# Editing an antibody against a Burkholderiales DUF3297 family protein

Target, a DUF3297 family protein from Burkholderiales: MNGTTQLPPLPDRLSIDPRSPHHVAAVFEHDVGIRLNDKERQDVEEYCISEGWIKVPAGKTLDRKGHPLLIKLKGKVEAFYR

Starting antibody Fv, with heavy (HC) and light (LC) chains each numbered sequentially: VH: EVQLQESGPSLVKPSQTLSLTCSVTGDSDSRDVWSWIRKFPGNKLEYMGYIDYRGFALYHPSLKSRISITRDTSKNQYYLQLNSVTTEDTATYYCASYYEGVWGAGTTVTVSS VL: DIVLTQSPATLSVTPGDSVSLSCRASQSVFEKLHWYQQKSHESPRLLIKYVYFLASGIPSRFSGSGSGTDFTLSINSVETEDFGMYFCQQSYRLLKTFGGGTKLEIK

In silico complex, binder last:
Amino acid sequence: MNGTTQLPPLPDRLSIDPRSPHHVAAVFEHDVGIRLNDKERQDVEEYCISEGWIKVPAGKTLDRKGHPLLIKLKGKVEAFYR
Amino acid sequence: EVQLQESGPSLVKPSQTLSLTCSVTGDSDSRDVWSWIRKFPGNKLEYMGYIDYRGFALYHPSLKSRISITRDTSKNQYYLQLNSVTTEDTATYYCASYYEGVWGAGTTVTVSS
Amino acid sequence: DIVLTQSPATLSVTPGDSVSLSCRASQSVFEKLHWYQQKSHESPRLLIKYVYFLASGIPSRFSGSGSGTDFTLSINSVETEDFGMYFCQQSYRLLKTFGGGTKLEIK
């Protein structure tokens, strides 16, 4: 288990949702930060750098699976380790 | 509906390995994520970690050196292994769904000589 | 770890009373805060998810409020089946944490 590898590469697309095919558990052993248009956001559920978007909760609405409904915000996306 | 049941020994000696099984029955999703959680005497709950549908696990840092969560998808079973136990590992152990708030009945494990 | 501090530790009430239970987070968890009930000899039961939403089968006398770091579970007119432990839990981090619990007991 334990890695001598401290920082796996941050993927182009990443989801905090462990049911997502874009979830990478090894990345989440570390603290990941996300910027949209050079401003950090702390409510990001998923990002895609090449397509230029993040997904964030859209207020007090749940989807049909009982999770917060997400909206896509477009812009310049950067991911980094803290 | 999904149902979870923990099984394993109720008594383990210090320095041994604690091994528990979570059996999942009912209508489960192939992408489900399963968690192990324990409740200490005094009602403190600790999230131990999860295993995702691809078999990848994430563990609490305080347990990372001695914990293993694994699975056998053909049996729809999920396993907790905790090495080198001490009396401080005495707790009720639960498996639970990651998102849906469904918990097993729990199994009490005492670590004692 | 994000620390969740619940208060009071114990709340003694008579059936019919209305009560509020507090959960305070050491940092913002936004609205990723959930409430569980655990009665004696039972597993935890999800009451409220994402601050406000009642889980399936939970009576409407339960409600939740708050955001960020301060959250409240309210029970309007406590019934005898409501006595037990109440825990808050955050899911802002993948490695979730729980509050220390509030015991709701009969006066």
């Amino acid at each position: 288990m334990n890695g001598t590898t401290q920082l796996p590469p941050l993927p182009d697309r990443l989801s905090i949702d462990p049911r997502s095919p874009h979830h990478v558990a090894a990345v989440f052993e570390h603290d990941v930060g996300i910027r949209l248009n050079d401003k950090e956001r702390q409510d990001v559920e998923e990002y895609c750098i090449s397509e230029g978007w993040i997904k964030v909760p859209a207020g007090k609405t749940l989807d049909r699976k009982g999770h917060p409904l997400l909206i896509k915000l477009k812009g310049k996306v950067e991911a980094f380790y803290r | 509906e999904v149902q979870l049941q923990e099984s394993g020994p109720s008594l383990v000696k210090p320095s041994q390995t604690l091994s528990l099984t979570c059996s999942v029955t009912g209508d489960s999703d192939s992408r489900d994520v399963w968690s192990w959680i324990r409740k200490f005497p005094g009602n403190k709950l600790e999230y131990m970690g999860y295993i995702d549908y691809r078999g990848f696990a994430l563990y609490h840092p305080s347990l990372k050196s001695r914990i293993s969560i694994t699975r056998d998808t053909s049996k729809n079973q999920y396993y907790l292994q905790l090495n080198s136990v001490t009396t401080e590992d005495t707790a009720t152990y639960y498996c639970a769904s990651y998102y849906e708030g469904v918990w097993g009945a729990g199994t009490t494990v005492t670590v004692s000589s | 770890d994000i620390v969740l501090t619940q208060s009071p530790a114990t709340l003694s009430v008579t059936p019919g009373d209305s009560v509020s239970l507090s959960c305070r987070a050491s940092q913002s968890v936004f609205e990723k805060l959930h409430w569980y009930q655990q009665k004696s000899h039972e597993s935890p039961r999800l009451l409220i998810k994402y601050v406000y939403f009642l889980a399936s089968g939970i009576p409407s006398r339960f409600s939740g409020s708050g955001s960020g770091t301060d959250f409240t579970l309210s029970i309007n007119s406590v019934e005898t089946e409501d006595f037990g432990m109440y825990f808050c839990q955050q899911s802002y981090r993948l490695l979730k944490t729980f509050g220390g619990g509030t015991k709701l007991e009969i006066k």

All structures here, and all verdicts on whether an edit helps or harms binding, are computed rather than measured.

## Step 1: HC L58S, LC Y50I

HC L58 in CDR-H2 rests against the target's helical E29, and LC Y50 in CDR-L2 against its loop residue P68. What happens if both shrink?

Result: Predicted binding is much weaker, and the starting design remains the parent. No reliable complex emerges. Lost packing surface is a plausible cause, at either position or both.

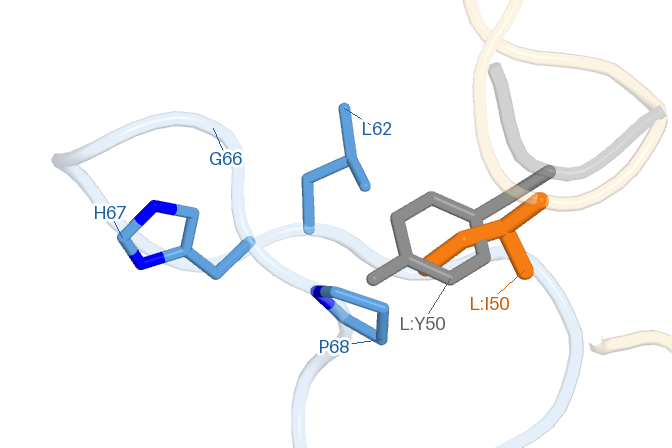
LC Y50I near target L62, H67 and P68, with the old side chain gray, the new one orange and target residues blue. Here and below, any dashes link polar atoms that lie close in one sampled model; only those that persist from model to model count as bonds in the text.

## Step 2: HC A57V, LC K49S, LC R93K

HC A57 in CDR-H2 grazes target A25, framework LC K49 grazes target L62 and G66, and LC R93 in CDR-L3 grazes target D31. How much do such marginal positions matter?

Result: The variant is dropped, with far weaker predicted binding. HC V57 still grazes A25, LC S49 loses touch, and LC K93 gains a salt bridge to D31. These contacts do not explain so large a loss.

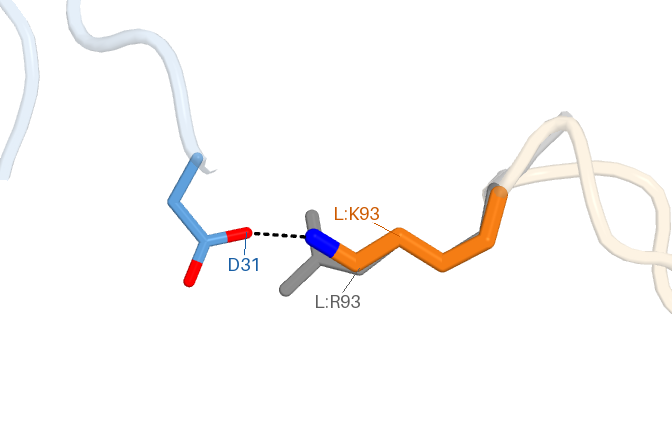
LC R93K beside target D31.

## Step 3: HC Y59W, HC E100D, LC Y50Q

HC Y59 in CDR-H2 has no lasting target contact, HC E100 in CDR-H3 forms a salt bridge with target R19, and LC Y50 lies against target P68. How do a larger ring, a shorter acid and an amide fare?

Result: Predicted binding weakens sharply, so the parent stays. The model cannot place the variant with confidence. Aspartate may fall short of R19, and glutamine offers P68 no ring, but neither is tested alone.

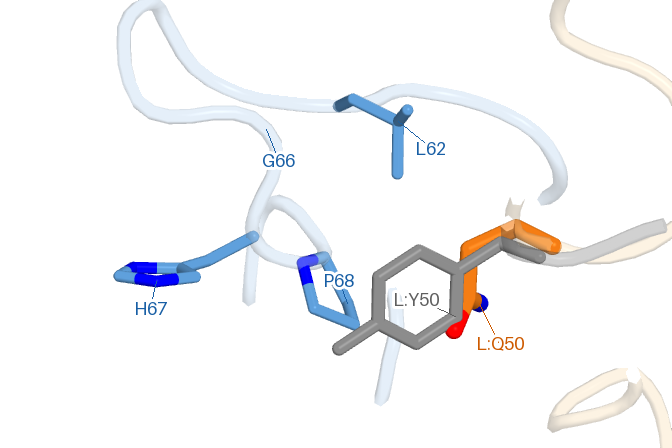
LC Y50Q near target L62, H67 and P68.

## Step 4: HC Y99A, LC Y50F, LC L94G

HC Y99 in CDR-H3 hydrogen-bonds to target D17 and packs against D17, P18, R19 and H67. LC Y50 meets target P68, while LC L94 in CDR-L3 nestles among target I16, P18, H23 and F28. What does trimming all three do?

Result: The parent is kept, as predicted binding is much weaker. LC F50 retains P68, but HC A99 only brushes R19 and H67, and LC G94 only F28. HC D29 and D32 also lose their salt bridges to R19. New contacts elsewhere include an unfavorable approach of LC R93 to target R82. Stripping side chains from around the P18 loop probably does most of the harm.

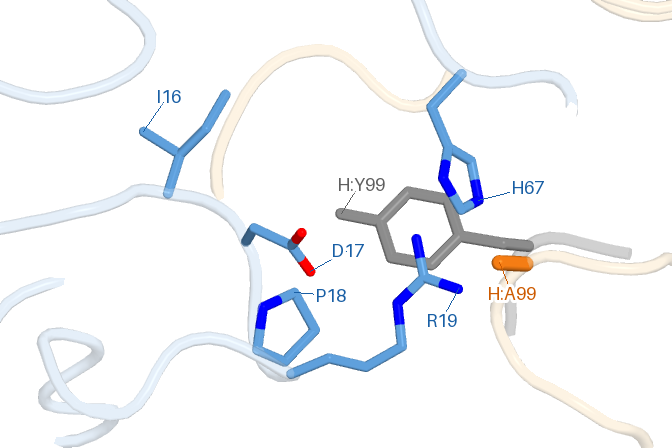
HC Y99A beside target D17, P18, R19 and H67.

## Step 5: HC R31V, HC Y50L, HC Y98F

HC R31 in CDR-H1 skims target R19 and P21. HC Y50 in CDR-H2 packs against target P18 and hydrogen-bonds to H23, and HC Y98 in CDR-H3 also meets P18. How do less polar replacements compare?

Result: Much weaker predicted binding rules this set out. HC F98 keeps P18 and HC V31 skims R19, but HC L50 has no lasting contact, and HC D29 loses its bridge to R19. The likeliest cause is the loss of HC Y50's ring and hydroxyl.

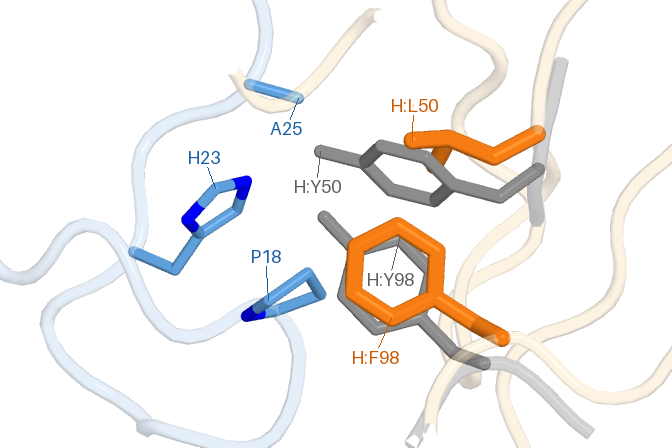
HC Y50L and Y98F near target P18, H23 and A25.

## Step 6: HC D52N, LC F30L

HC D52 in CDR-H2 only just reaches target P18 and H23. LC F30 in CDR-L1 lies against target Q42 and D43. What follows from a neutral amide and a smaller hydrophobic side chain?

Result: Predicted binding is stronger, and this becomes the parent. HC N52 packs against P18 and hydrogen-bonds to its backbone, while LC L30 keeps both neighbors. LC Y92 gains a hydrogen bond to Q42, though HC R54 loses its bond to the H23 backbone. Unlike aspartate, asparagine can donate to a backbone carbonyl, which may explain the gain, but the edits are not separated.

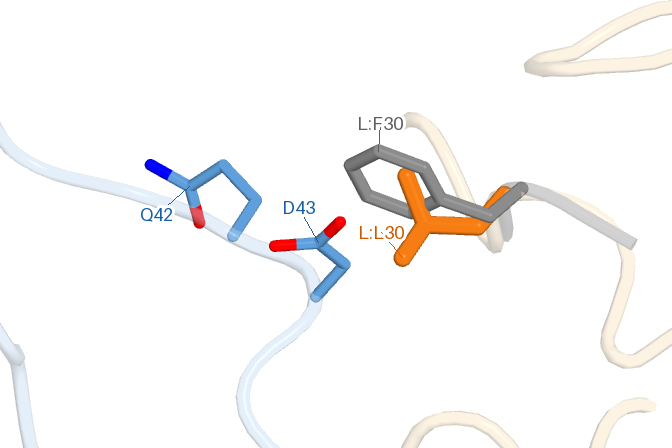
LC F30L beside target Q42 and D43.

## Step 7: HC Y50F, HC E100K, LC Y50S

HC Y50 engages target P18 and H23, and LC Y50 target P68. HC E100 has no steady partner in this parent. What comes of changing both tyrosines and reversing the charge?

Result: Predicted binding is far weaker, leaving the parent in place. The antibody docks differently, and none of the new residues holds a target contact. Phenylalanine cannot hydrogen-bond to H23, serine offers little packing, and lysine might repel R19; any could contribute.

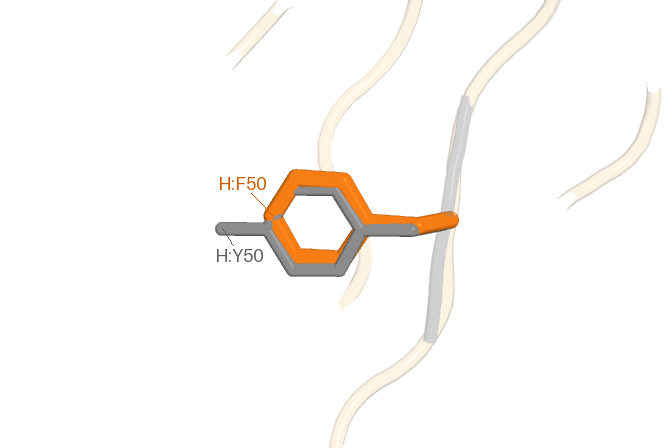
HC Y50F, with the parent laid onto the variant's pose and no target residue near enough to draw.

## Step 8: HC R54T, HC L58N, LC Y50M

HC R54 in CDR-H2 hydrogen-bonds to the backbone of target P21. HC L58 rests on target E29, and LC Y50 on P68. How do threonine, asparagine and methionine serve here?

Result: The edits are discarded for much weaker predicted binding, and no trustworthy arrangement appears. Threonine lacks arginine's reach, and the other edits change packing surfaces, so the cause may be shared.

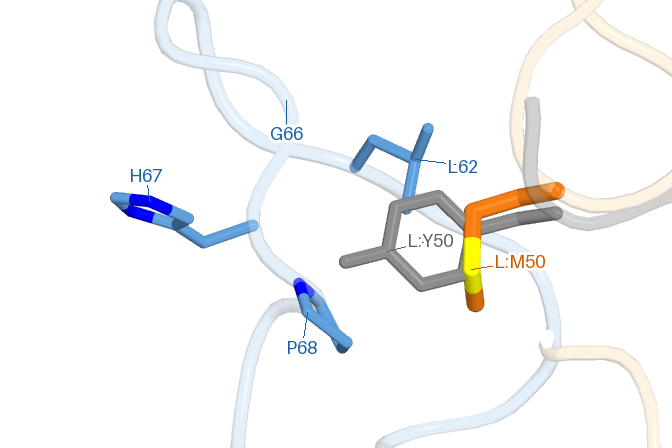
LC Y50M near target L62, H67 and P68.

## Step 9: HC Y50W, HC Y98I, HC Y99Q

All three tyrosines touch target P18, with HC Y50 also hydrogen-bonding to H23 and HC Y99 to D17. What does a different lining around this proline do?

Result: Predicted binding becomes much weaker, and the parent stands. HC W50 keeps P18 but not the H23 bond, HC I98 loses contact, and HC Q99 swaps broad packing for a hydrogen bond to R19. HC L58 also leaves E29. Aromatic faces stack well against proline, so removing them from CDR-H3 is probably costly.

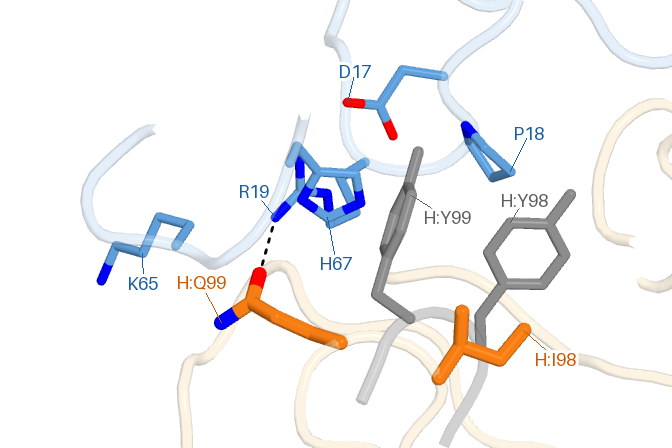
HC Y99Q and Y98I near target D17, P18, R19 and H67.

## Step 10: HC D32Y

HC D32 in CDR-H1 makes only glancing contact with target R19 in this parent. What does a tyrosine do in its place?

Result: This edit alone makes predicted binding far weaker, and it is not kept. The antibody adopts another pose, with HC Y32 against target Q42. Perhaps the ring crowds the original site, or the acid helps accommodate R19 even without close contact.

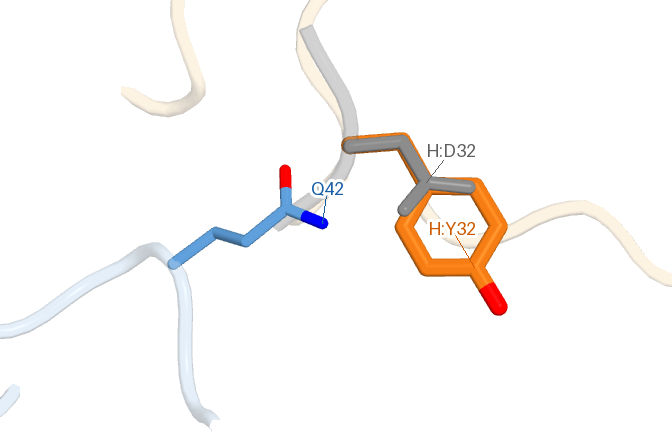
HC D32Y and target Q42, with the parent laid onto the variant's pose.

## Step 11: HC N52R, LC Y52K, LC F53W

HC N52 touches target P18 and bonds to its backbone. In CDR-L2, LC Y52 packs against target K60, and LC F53 against K60 and L62. How are added positive charge and a larger ring received?

Result: The parent remains, since predicted binding is much weaker. In an altered pose, HC R52 meets target I16, and neither LC replacement keeps a contact. Arginine may be too long for the space by P18, and lysine may be repelled by K60.

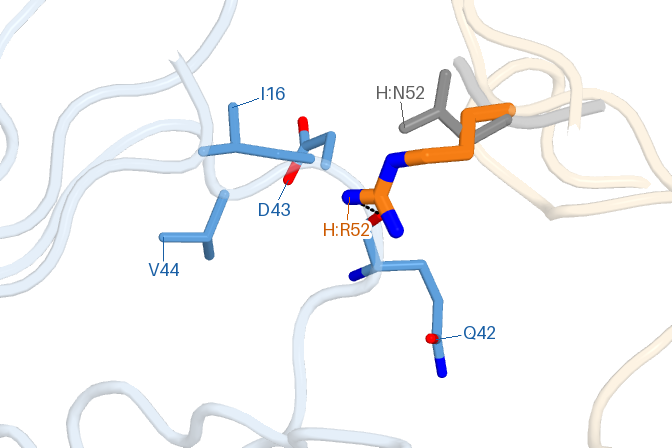
HC N52R near target I16, Q42 and D43, with the parent laid onto the variant's pose.

## Step 12: HC Y98F, HC Y99S, LC L94R

HC Y98 touches target P18, HC Y99 spans target D17 to R19 and H67, and LC L94 sits against target P18, H23 and F28. Where does this combination lead?

Result: Predicted binding is again far weaker, and the set is dropped. The model finds no dependable complex. Serine probably covers too little of the loop, while arginine brings charge to a largely nonpolar patch.

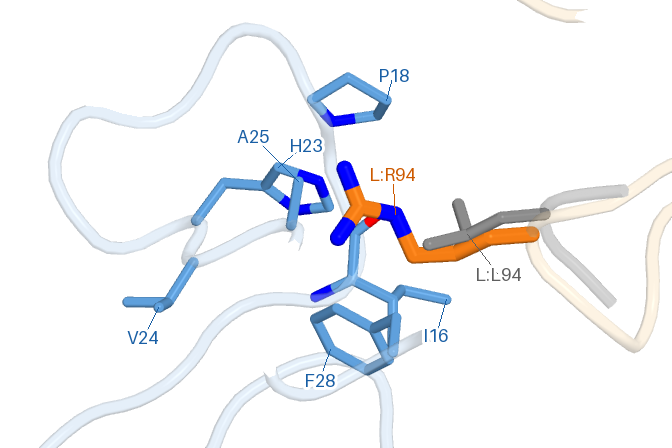
LC L94R near target P18, H23 and F28, with the variant laid onto the parent's pose.

## Step 13: HC Y98F

HC Y98 packs against target P18. What happens when only its hydroxyl is removed?

Result: Stronger predicted binding makes this the new parent. HC F98 keeps P18, and HC E100 regains its salt bridge with target R19. The ring seems to supply the useful contact, and the hydroxyl may be awkward to bury. The losses in steps 5 and 12 therefore probably come from the accompanying edits.

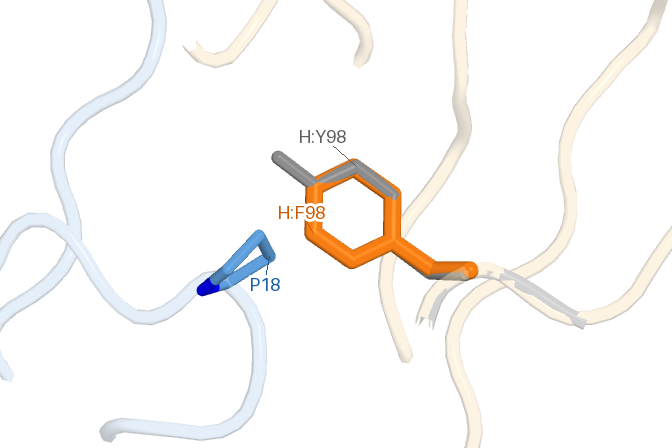
HC Y98F beside target P18.

## Step 14: HC F98Y, LC L30N, LC Y52N

HC F98 meets target P18, LC L30 rests on target D43, and LC Y52 both packs against and hydrogen-bonds to target K60. How do more polar side chains compare?

Result: Predicted binding turns much weaker, so the parent is unchanged. HC Y98 still meets P18, but both asparagines only brush their target neighbors, and a new salt bridge from LC E31 to K60 does not compensate. Reversing step 13 likely adds to the cost of lost LC packing.

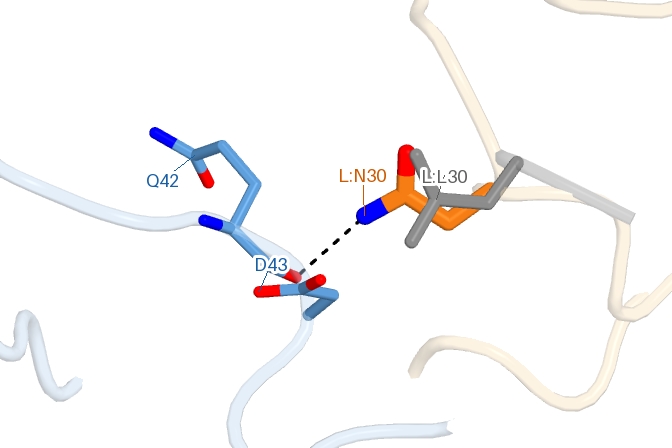
LC L30N beside target Q42 and D43.

## Step 15: HC F56S, LC E31D, LC R93K

HC F56 in CDR-H2 grazes target H23 and A25, and LC E31 in CDR-L1 grazes target K60. LC R93 now forms a salt bridge with target D31. What do smaller side chains do at these edges?

Result: All three edits are carried forward, with stronger predicted binding. HC S56 grazes A25, LC D31 has no lasting contact, and LC K93 keeps the bridge. HC R31 and D32 lose polar contacts with target R19. The contacts do not explain the gain, and LC R93K, also present in step 2, cannot be credited alone.

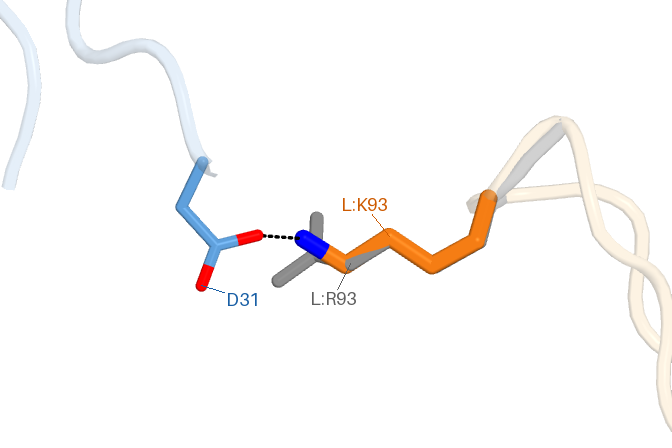
LC R93K beside target D31.

## Step 16: HC F98V

HC F98 lies against target P18. How does a small, branched hydrophobic residue compare?

Result: Predicted binding is far weaker, and the parent is retained. HC V98 loses the target, and neighboring HC Y99 stops packing against D17. As with isoleucine in step 9, hydrophobicity seems insufficient without a ring that reaches the proline.

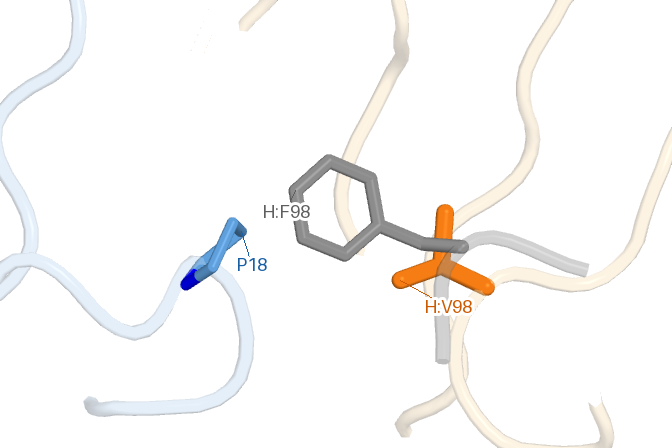
HC F98V beside target P18.

## The resulting design and what the target wants

The best design comes from step 15 and carries HC D52N, F56S and Y98F with LC F30L, E31D and R93K. Its interface is modelled with confidence, and its predicted binding is much stronger than at the start.

Final sequence: VH: EVQLQESGPSLVKPSQTLSLTCSVTGDSDSRDVWSWIRKFPGNKLEYMGYINYRGSALYHPSLKSRISITRDTSKNQYYLQLNSVTTEDTATYYCASFYEGVWGAGTTVTVSS VL: DIVLTQSPATLSVTPGDSVSLSCRASQSVLDKLHWYQQKSHESPRLLIKYVYFLASGIPSRFSGSGSGTDFTLSINSVETEDFGMYFCQQSYKLLKTFGGGTKLEIK

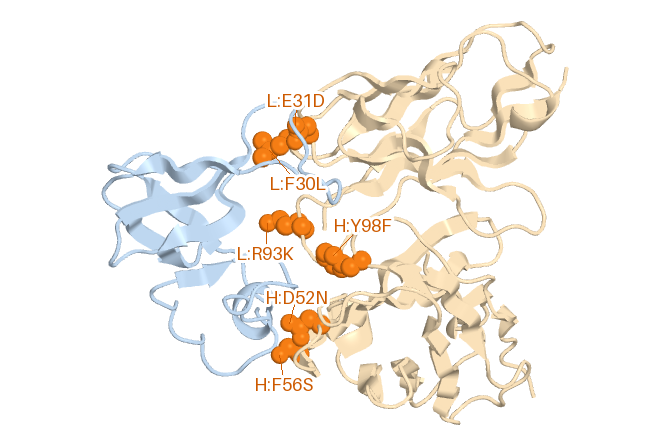
The whole final complex, with the target pale blue, the antibody pale orange and side chains that differ from the start as orange spheres.

The predictions favor enclosing the target's D17–R19 loop, above all P18. The clearest preference is at HC 98, where phenylalanine beats both tyrosine and valine in single edits. Around it, they favor tyrosines at HC 50 and 99, which combine packing with hydrogen bonds to target H23 and D17, asparagine at HC 52 for the P18 backbone, and leucine at LC 94 against target I16 and F28.

Farther out, the favored design sets LC Y50, Y52 and F53 against target K60, L62 and P68, LC L30 and Y92 against target D43 and Q42, and HC L58 against the target's F28–E29 helix. Opposite charges pair up too: HC E100 with target R19, HC K64 with E29, LC K32 with E45 and LC K93 with D31. Most of these positions change only in combination, or not at all, so their individual importance is uncertain.

The predictions disfavor tyrosine at HC 32 and, on evidence from combined edits, shrinking the side chains around P18, placing positive charge among them, or replacing LC Y50. A new salt bridge does not appear to make up for lost packing.